# Designing a minibinder for a polyketide cyclase/dehydrase/lipid transport protein

Target sequence: METVEKSCEVNVPVNTAYNQWTQFEDFPKFMEGVKEVRQLDDTHLHWHAEIAGKDKEWDAQITEQIPDKRIAWRSTSGAPNGGVVTFHRIDDNTTRIMLQMDYEPEGVVENVGNAMGVFTRRVEGDLERFKEFIESRGQETGAWRGQVNQPGSIQQPRT

Starting binder: SEEKREEFEKIIGGALMIYIYFGRKPFSPKELRELYKEFLPKVDPEDKEELKKEFDDFMKIISQ

Computed backbone of the complex, before any changes:
Amino acid sequence: METVEKSCEVNVPVNTAYNQWTQFEDFPKFMEGVKEVRQLDDTHLHWHAEIAGKDKEWDAQITEQIPDKRIAWRSTSGAPNGGVVTFHRIDDNTTRIMLQMDYEPEGVVENVGNAMGVFTRRVEGDLERFKEFIESRGQETGAWRGQVNQPGSIQQPRT
Amino acid sequence: SEEKREEFEKIIGGALMIYIYFGRKPFSPKELRELYKEFLPKVDPEDKEELKKEFDDFMKIISQ
Repeated sequence: METVEKSCEVNVPVNTAYNQWTQFEDFPKFMEGVKEVRQLDDTHLHWHAEIAGKDKEWDAQITEQIPDKRIAWRSTSGAPNGGVVTFHRIDDNTTRIMLQMDYEPEGVVENVGNAMGVFTRRVEGDLERFKEFIESRGQETGAWRGQVNQPGSIQQPRT
Repeated sequence: SEEKREEFEKIIGGALMIYIYFGRKPFSPKELRELYKEFLPKVDPEDKEELKKEFDDFMKIISQ
């Protein structure tokens, strides 16, 4: 299992950053190549992206969601990859967002730094676009304040 | 051109995003090799070695 970790500081309160991240249907506004994210229910998402002129679609599942703290996900099929985004209050108007992804490479993992460089630049770009999105608005587009503590479990639906 | 190198890197980045975040492989190894063959001649000569390294490493991650 390999781990990728990237962080970004955003100049909004922690609840603003977290709330915006719960608005998964807005992700096409900052994630490169993503055309649509559709929330199927509180823990299931359908993604649609275009890569090399081809439409690709897949589902994802939220496995943990704790207001102002973290959102975690796992693949619903294929490799058991997933990740977590965590939110850390720096002060009343500044939040550090940390994205950590764990994945299982199918091939040889050694000496893959050139490809991982491409990937990490992509992650940094998406995080910077999220930063620009929320900072230019100053306010989230919506919020889901419910809690998810384990796979398929919903503790507090919409607030 | 530099634009073609950047375009292919975006394809690799997008495919890795889907794989690493979500465990799905959006393209077969054959499709990826065909894309690489399409882009390589269009990339500036000085960038071809770096592109090959990126592609070879990418294929190690997703297939072999």

Every structure and binding outcome described here is computed, not measured.

## Step 1: G14L + Y21M + R24Y

Q: What happens with G14L + Y21M in the binder's first helix and R24Y in the following loop?

A: The result is a predicted gain, and this becomes the parent sequence. Glycine barely reaches the target, whereas L14 packs against its G33, I51 and R122. M21 keeps the backbone hydrogen bond to target W73 and the packing on W73 and M101, but leaves F119 and V123. Y24 stays on target W58 without arginine's hydrogen bond to S77. Leucine's added nonpolar surface may help, though no change is tested alone.

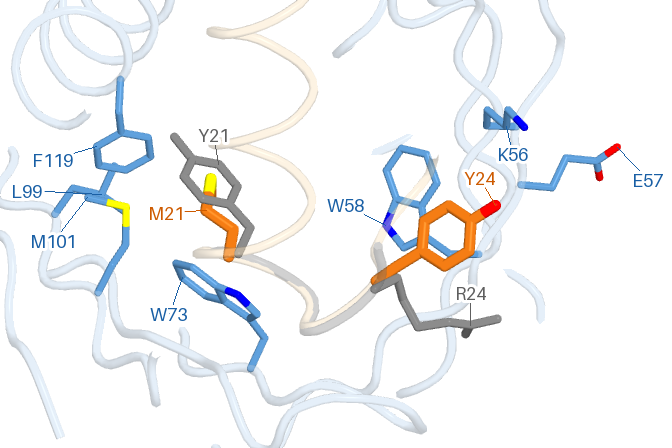
Y21M and R24Y near target W58, W73, M101 and F119, with old side chains gray, new ones orange and target residues blue. Each close-up shows one of several predicted models, with close polar atoms joined by dashes; the discussion ignores those that don't recur across predictions.

## Step 2: P26Q

Q: How does the binder's loop respond to P26Q?

A: A large loss is predicted, and the parent stays. Proline packs on target I51 and K56, with a backbone hydrogen bond to K56; glutamine only grazes K56 and E57. Binder I11, L16 and Y19 also lose packing, suggesting that the rigid proline ring helps position more than its own loop.

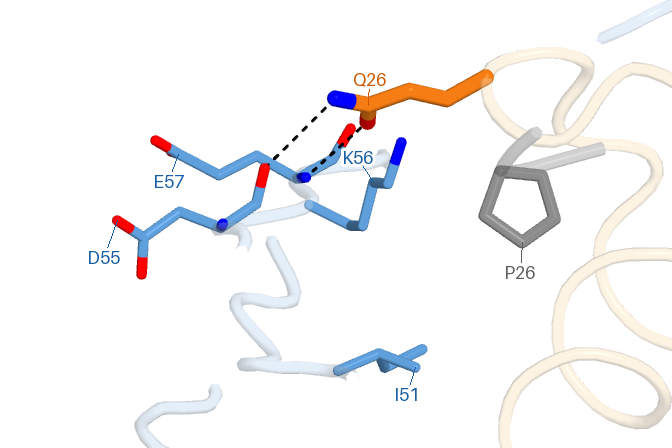
P26Q beside target I51, K56 and E57.

## Step 3: G23L

Q: What does G23L do at the start of that loop?

A: By the model, this binder is far less likely to bind, so it is dropped. Leucine packs on target A79, but glycine's backbone hydrogen bond to that residue disappears, as does packing by binder I11 and L16. Glycine allows backbone angles that other residues resist, and this turn may need them.

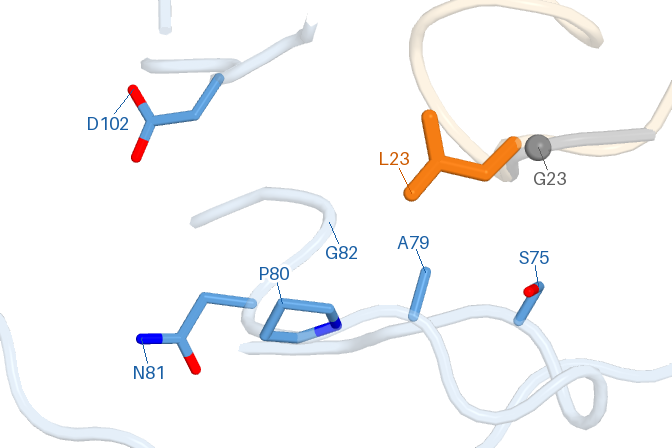
G23L near target S75, A79 and N81.

## Step 4: K10E

Q: What follows from reversing a charge in the first helix with K10E?

A: The change is predicted to be tolerated, with no clear gain, and the parent stays. A salt bridge to target E32 gives way to neighboring negative charges, while binder E9 pairs with target R121. Either the original bridge matters little or the new one compensates.

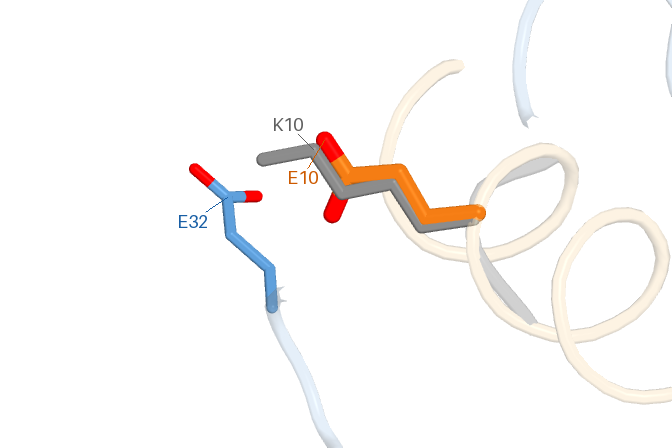
K10E beside target E32.

## Step 5: I18V

Q: How does I18V, which shortens a first-helix side chain, fare?

A: Expected affinity is essentially unchanged, and I18 remains. Both residues pack on target W58, so the smaller branched side chain appears to suffice.

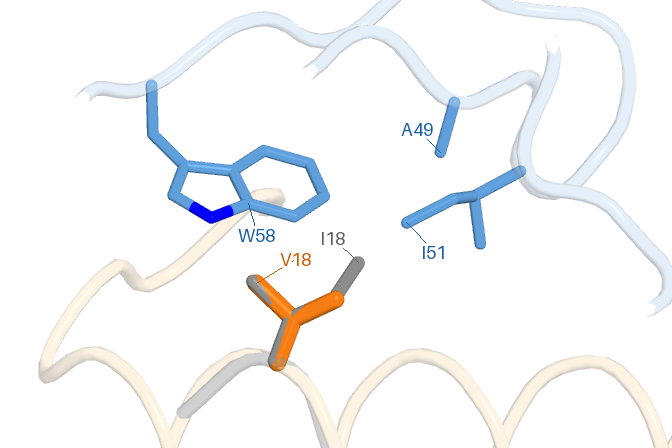
I18V near target A49, I51 and W58.

## Step 6: F27M + K53E + D57P

Q: What about F27M in the loop with K53E + D57P in the third helix?

A: The combination is predicted to be severely damaging and is discarded. M27 retains little of phenylalanine's packing on target I51 and K56, and E53 scarcely reaches target N114. Aspartate 57 hydrogen bonds to target N114 and packs on V112, N114 and A115; proline makes no lasting contact. Proline also disrupts helices, making it a plausible but unproven culprit.

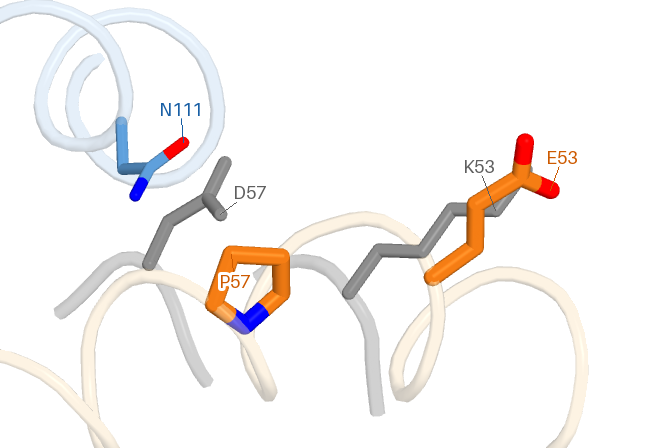
D57P and K53E near target N111, with the old binder laid onto the new pose.

## Step 7: I12Q + L16M + F27L

Q: Where do I12Q + L16M in the first helix and F27L in the loop lead?

A: They are expected to reduce affinity sharply, and the parent is kept. In the parent, I12 rests on target V118, L16 on A115 and F119, and F27 on I51 and K56. The model cannot place the variant reliably, so its contacts are unknown. Disturbing these nonpolar patches together may be too much, especially with polar glutamine in one.

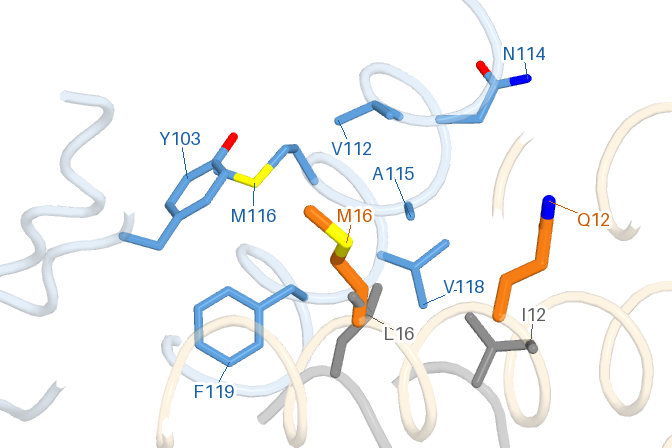
L16M and I12Q near target A115, V118 and F119.

## Step 8: M21K + Y24L + E54K

Q: What is the effect of M21K + Y24L around the first helix's end, with E54K in the third?

A: A large predicted loss rules this set out. In the parent, M21 lies against target W73 and M101, Y24 against W58, and E54 against N114 and V118, with a salt bridge to R121. The variant's placement is too uncertain to read. K21 would plausibly put charge in a nonpolar site, and K54 would face a positive arginine.

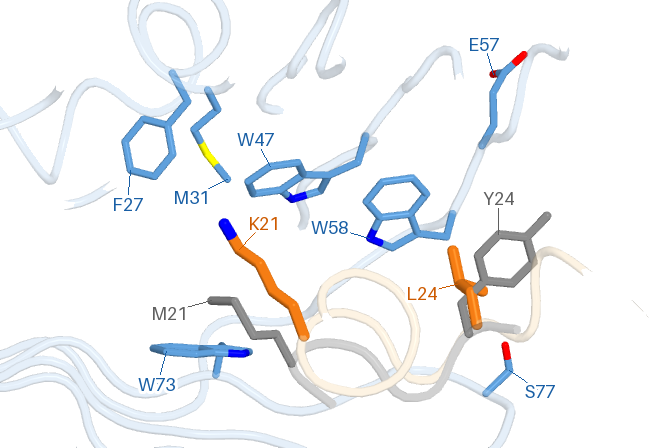
M21K and Y24L near target W47, W58 and W73, with the variant laid onto the earlier design's pose.

## Step 9: K10N + F22L + K60M

Q: How do K10N + F22L in the first helix combine with K60M in the third?

A: Binding becomes much less likely, by the model, and the parent stands. F22 fits among target W47, W58, A60 and W73, whereas leucine reaches only W58. N10 loses the bridge to target E32; M60 keeps packing on target V112 but loses a backbone hydrogen bond to G107. Since position 10 tolerates charge reversal, the underfilled aromatic pocket is a likelier cause.

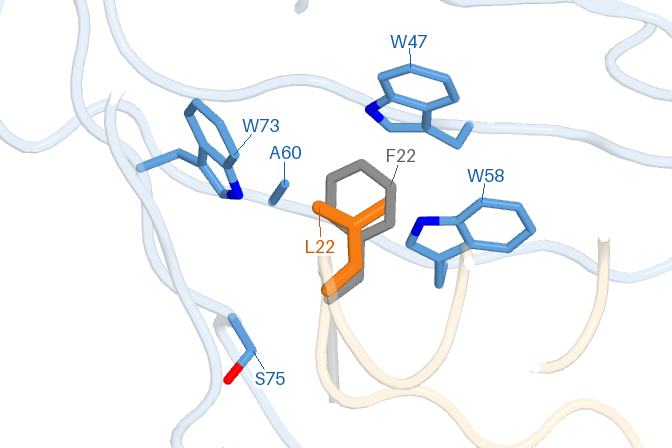
F22L among target W47, W58, A60 and W73.

## Step 10: K53H

Q: Does K53H in the third helix alter the prediction?

A: Hardly: it is predicted to be neutral, and K53 stays. Histidine packs on target N114 as lysine does, so this contact seems not to require a long, charged side chain.

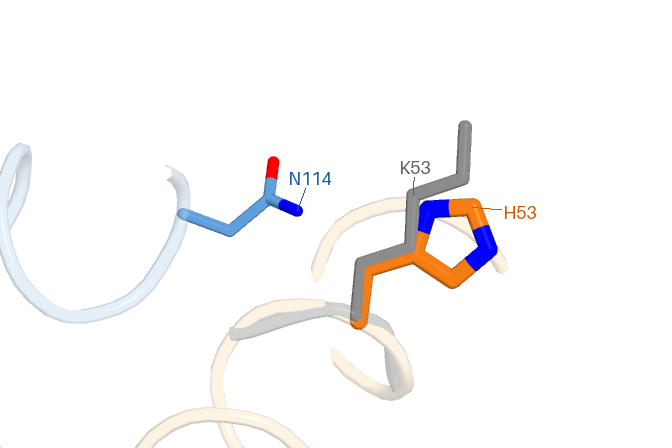
K53H beside target N114.

## Step 11: E54I

Q: What happens next door with E54I?

A: It is expected to enhance affinity, and it enters the parent sequence. Isoleucine gives up the salt bridge to target R121 but keeps packing on N114 and V118. Binder I18 regains target I51, while P26 and F27 lose packing on K56 and L35 leaves A52. A nonpolar neighbor for target V118 appears to be worth more than the charge pair.

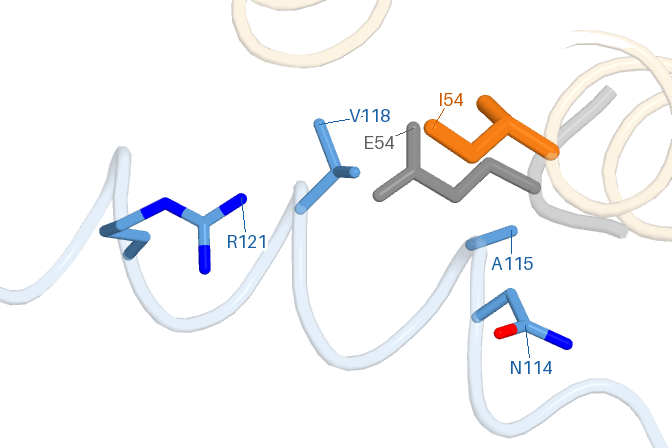
E54I near target N114, V118 and R121.

## Step 12: Y19N + I20V + D57W

Q: How do Y19N + I20V in the first helix and D57W in the third fare?

A: They are predicted to be damaging and are not kept. N19 holds its backbone hydrogen bond to target N81 but loses packing on A79. V20 keeps target Y103 and F119 and adds a backbone bond to N81, but leaves M116. W57 reaches M116 at the expense of aspartate's hydrogen bonds to target N114 and A115. Those bonds vanish in step 6 too, which hints at their value without isolating it.

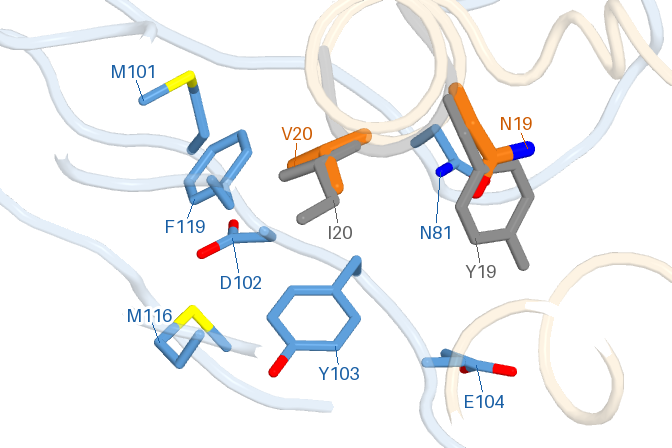
I20V and Y19N near target N81, Y103, M116 and F119.

## Step 13: E9D + F27Y + K60P

Q: What comes of E9D in the first helix, F27Y in the loop and K60P in the third helix?

A: The model predicts a large loss, so the parent is retained. D9 preserves the salt bridge to target R121, and Y27 still packs on I51. P60 leaves target V112 and only brushes E106 and G107. These modest shifts do not explain so large a loss; proline may be distorting the helix.

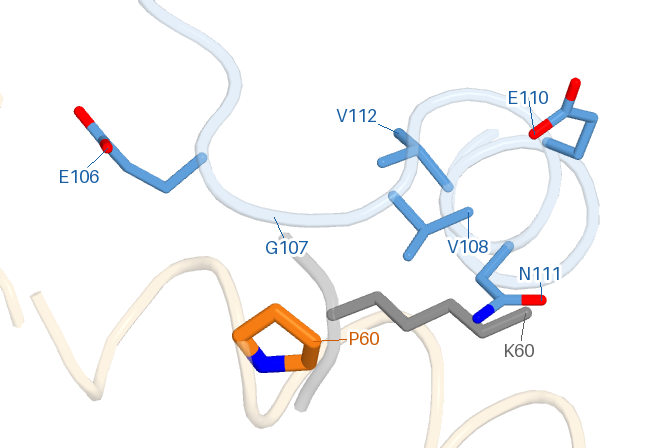
K60P near target E106, G107 and V112.

## Step 14: I18V

Q: How does I18V behave now that the parent carries I54?

A: It is again predicted to be tolerated without benefit, and is not adopted. Valine keeps target W58 but loses I51, suggesting that isoleucine's extra reach is dispensable.

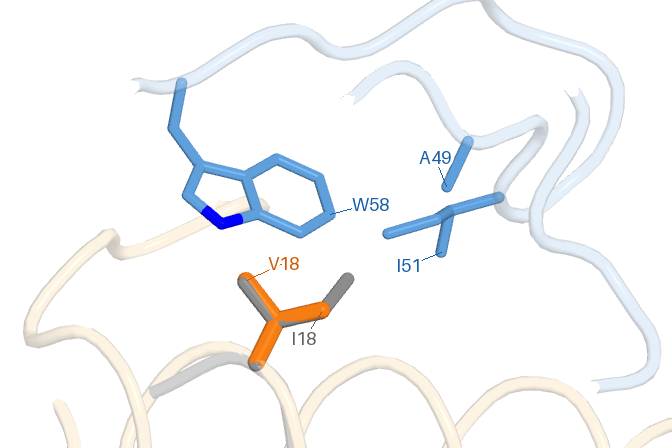
I18V beside target A49, I51 and W58.

## Step 15: K10R + I11L + K60A

Q: What do K10R + I11L in the first helix and K60A in the third achieve?

A: Predicted affinity stays about level, and so the parent stays too. R10 forms no steady bridge to target E32, L11 takes over isoleucine's packing on A52, and A60 barely reaches V112. Lysine 60 thus seems dispensable, pointing to proline itself or its companion changes in step 13.

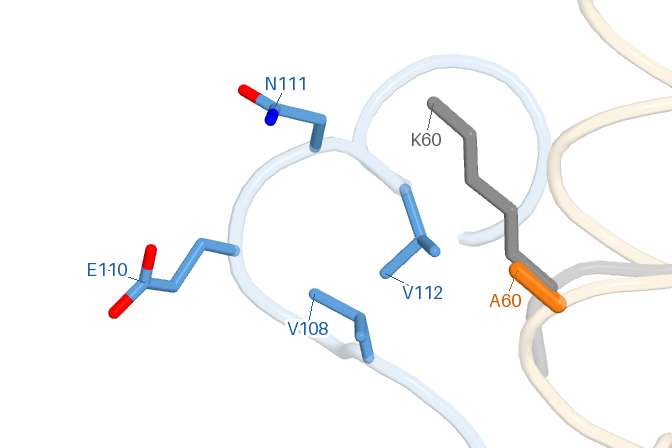
K60A near target V108, N111 and V112.

## Step 16: A15I + M17L + S63N

Q: What results from A15I + M17L in the first helix and S63N near the binder's end?

A: The set is predicted to be advantageous and becomes the parent sequence. I15 packs on target I51, where alanine has no steady contact. L17 keeps target F119 and R122 but releases M31, and N63 loses serine's backbone hydrogen bond to G107. Binder P26 and F27 regain target K56. Fuller packing around target I51 may explain the gain, though the changes cannot be separated.

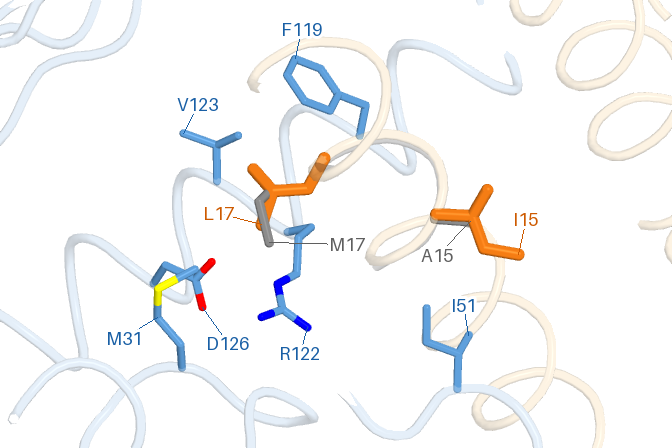
M17L and A15I near target M31, I51, F119 and R122.

## Step 17: L14D + P26E + L35R

Q: What happens with L14D in the first helix, P26E in the loop and L35R in the second helix?

A: These changes are expected to reduce affinity and are set aside. D14 leaves target G33, keeps I51 and forms a salt bridge with R122. E26 loses proline's packing and backbone hydrogen bond, and R35 only skims target A52, where leucine packs. Binder I15 and F27 also leave target I51. The new charge pairing apparently cannot repay the lost packing, and losing P26 echoes step 2.

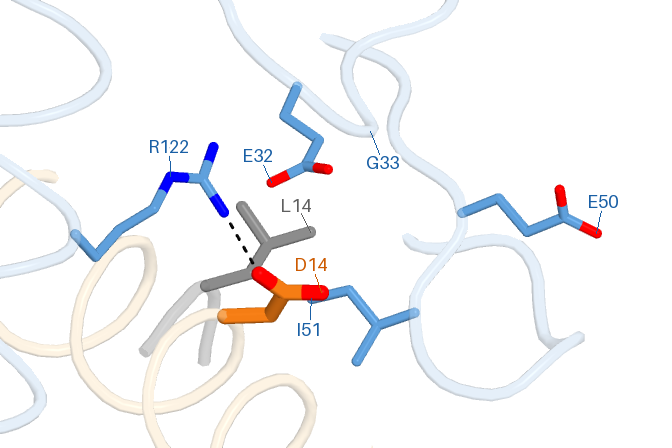
L14D near target G33, I51 and R122.

## The final design

The best design comes from step 16 and carries G14L + A15I + M17L + Y21M + R24Y + E54I + S63N. It has a confidently modelled interface and a large predicted gain over the start.

Final binder: SEEKREEFEKIIGLILLIYIMFGYKPFSPKELRELYKEFLPKVDPEDKEELKKIFDDFMKIINQ

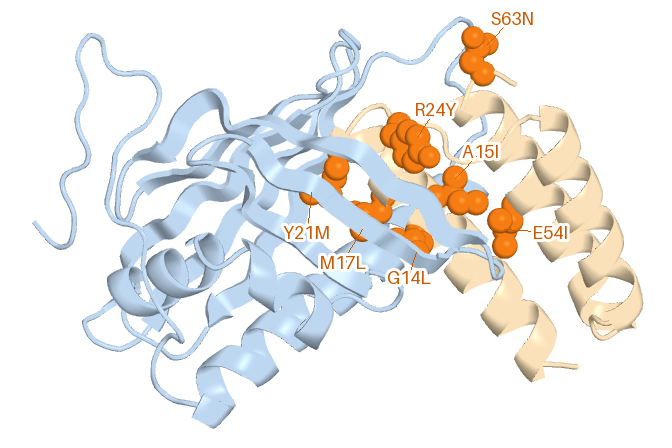
The whole final complex, with the target pale blue, the binder pale orange and side chains that differ from the start as orange spheres.

## What this target wants

The predictions favor a largely nonpolar first helix. Binder L14 and I15 cover target I51, I12 meets V118, and L16, L17 and I20 gather around F119. M21 lies against target W73, and aromatic F22 fills the pocket of W47, W58 and W73. Most of this evidence comes from contacts and combined changes.

Single changes give firmer support to G23 and P26 in the loop, and to isoleucine over glutamate at binder position 54, against target V118. The models also favor keeping F27 on target I51 and K56, and D57 for its hydrogen bonds to target N114. Binder positions 10, 11, 18, 53 and 60 allow some variation.

The predictions argue against replacing the loop's glycine or proline and, less directly, against proline in the third helix, a smaller residue at 22, or polar and charged residues on the nonpolar face. Here, close packing and loop shape appear to matter more than salt bridges.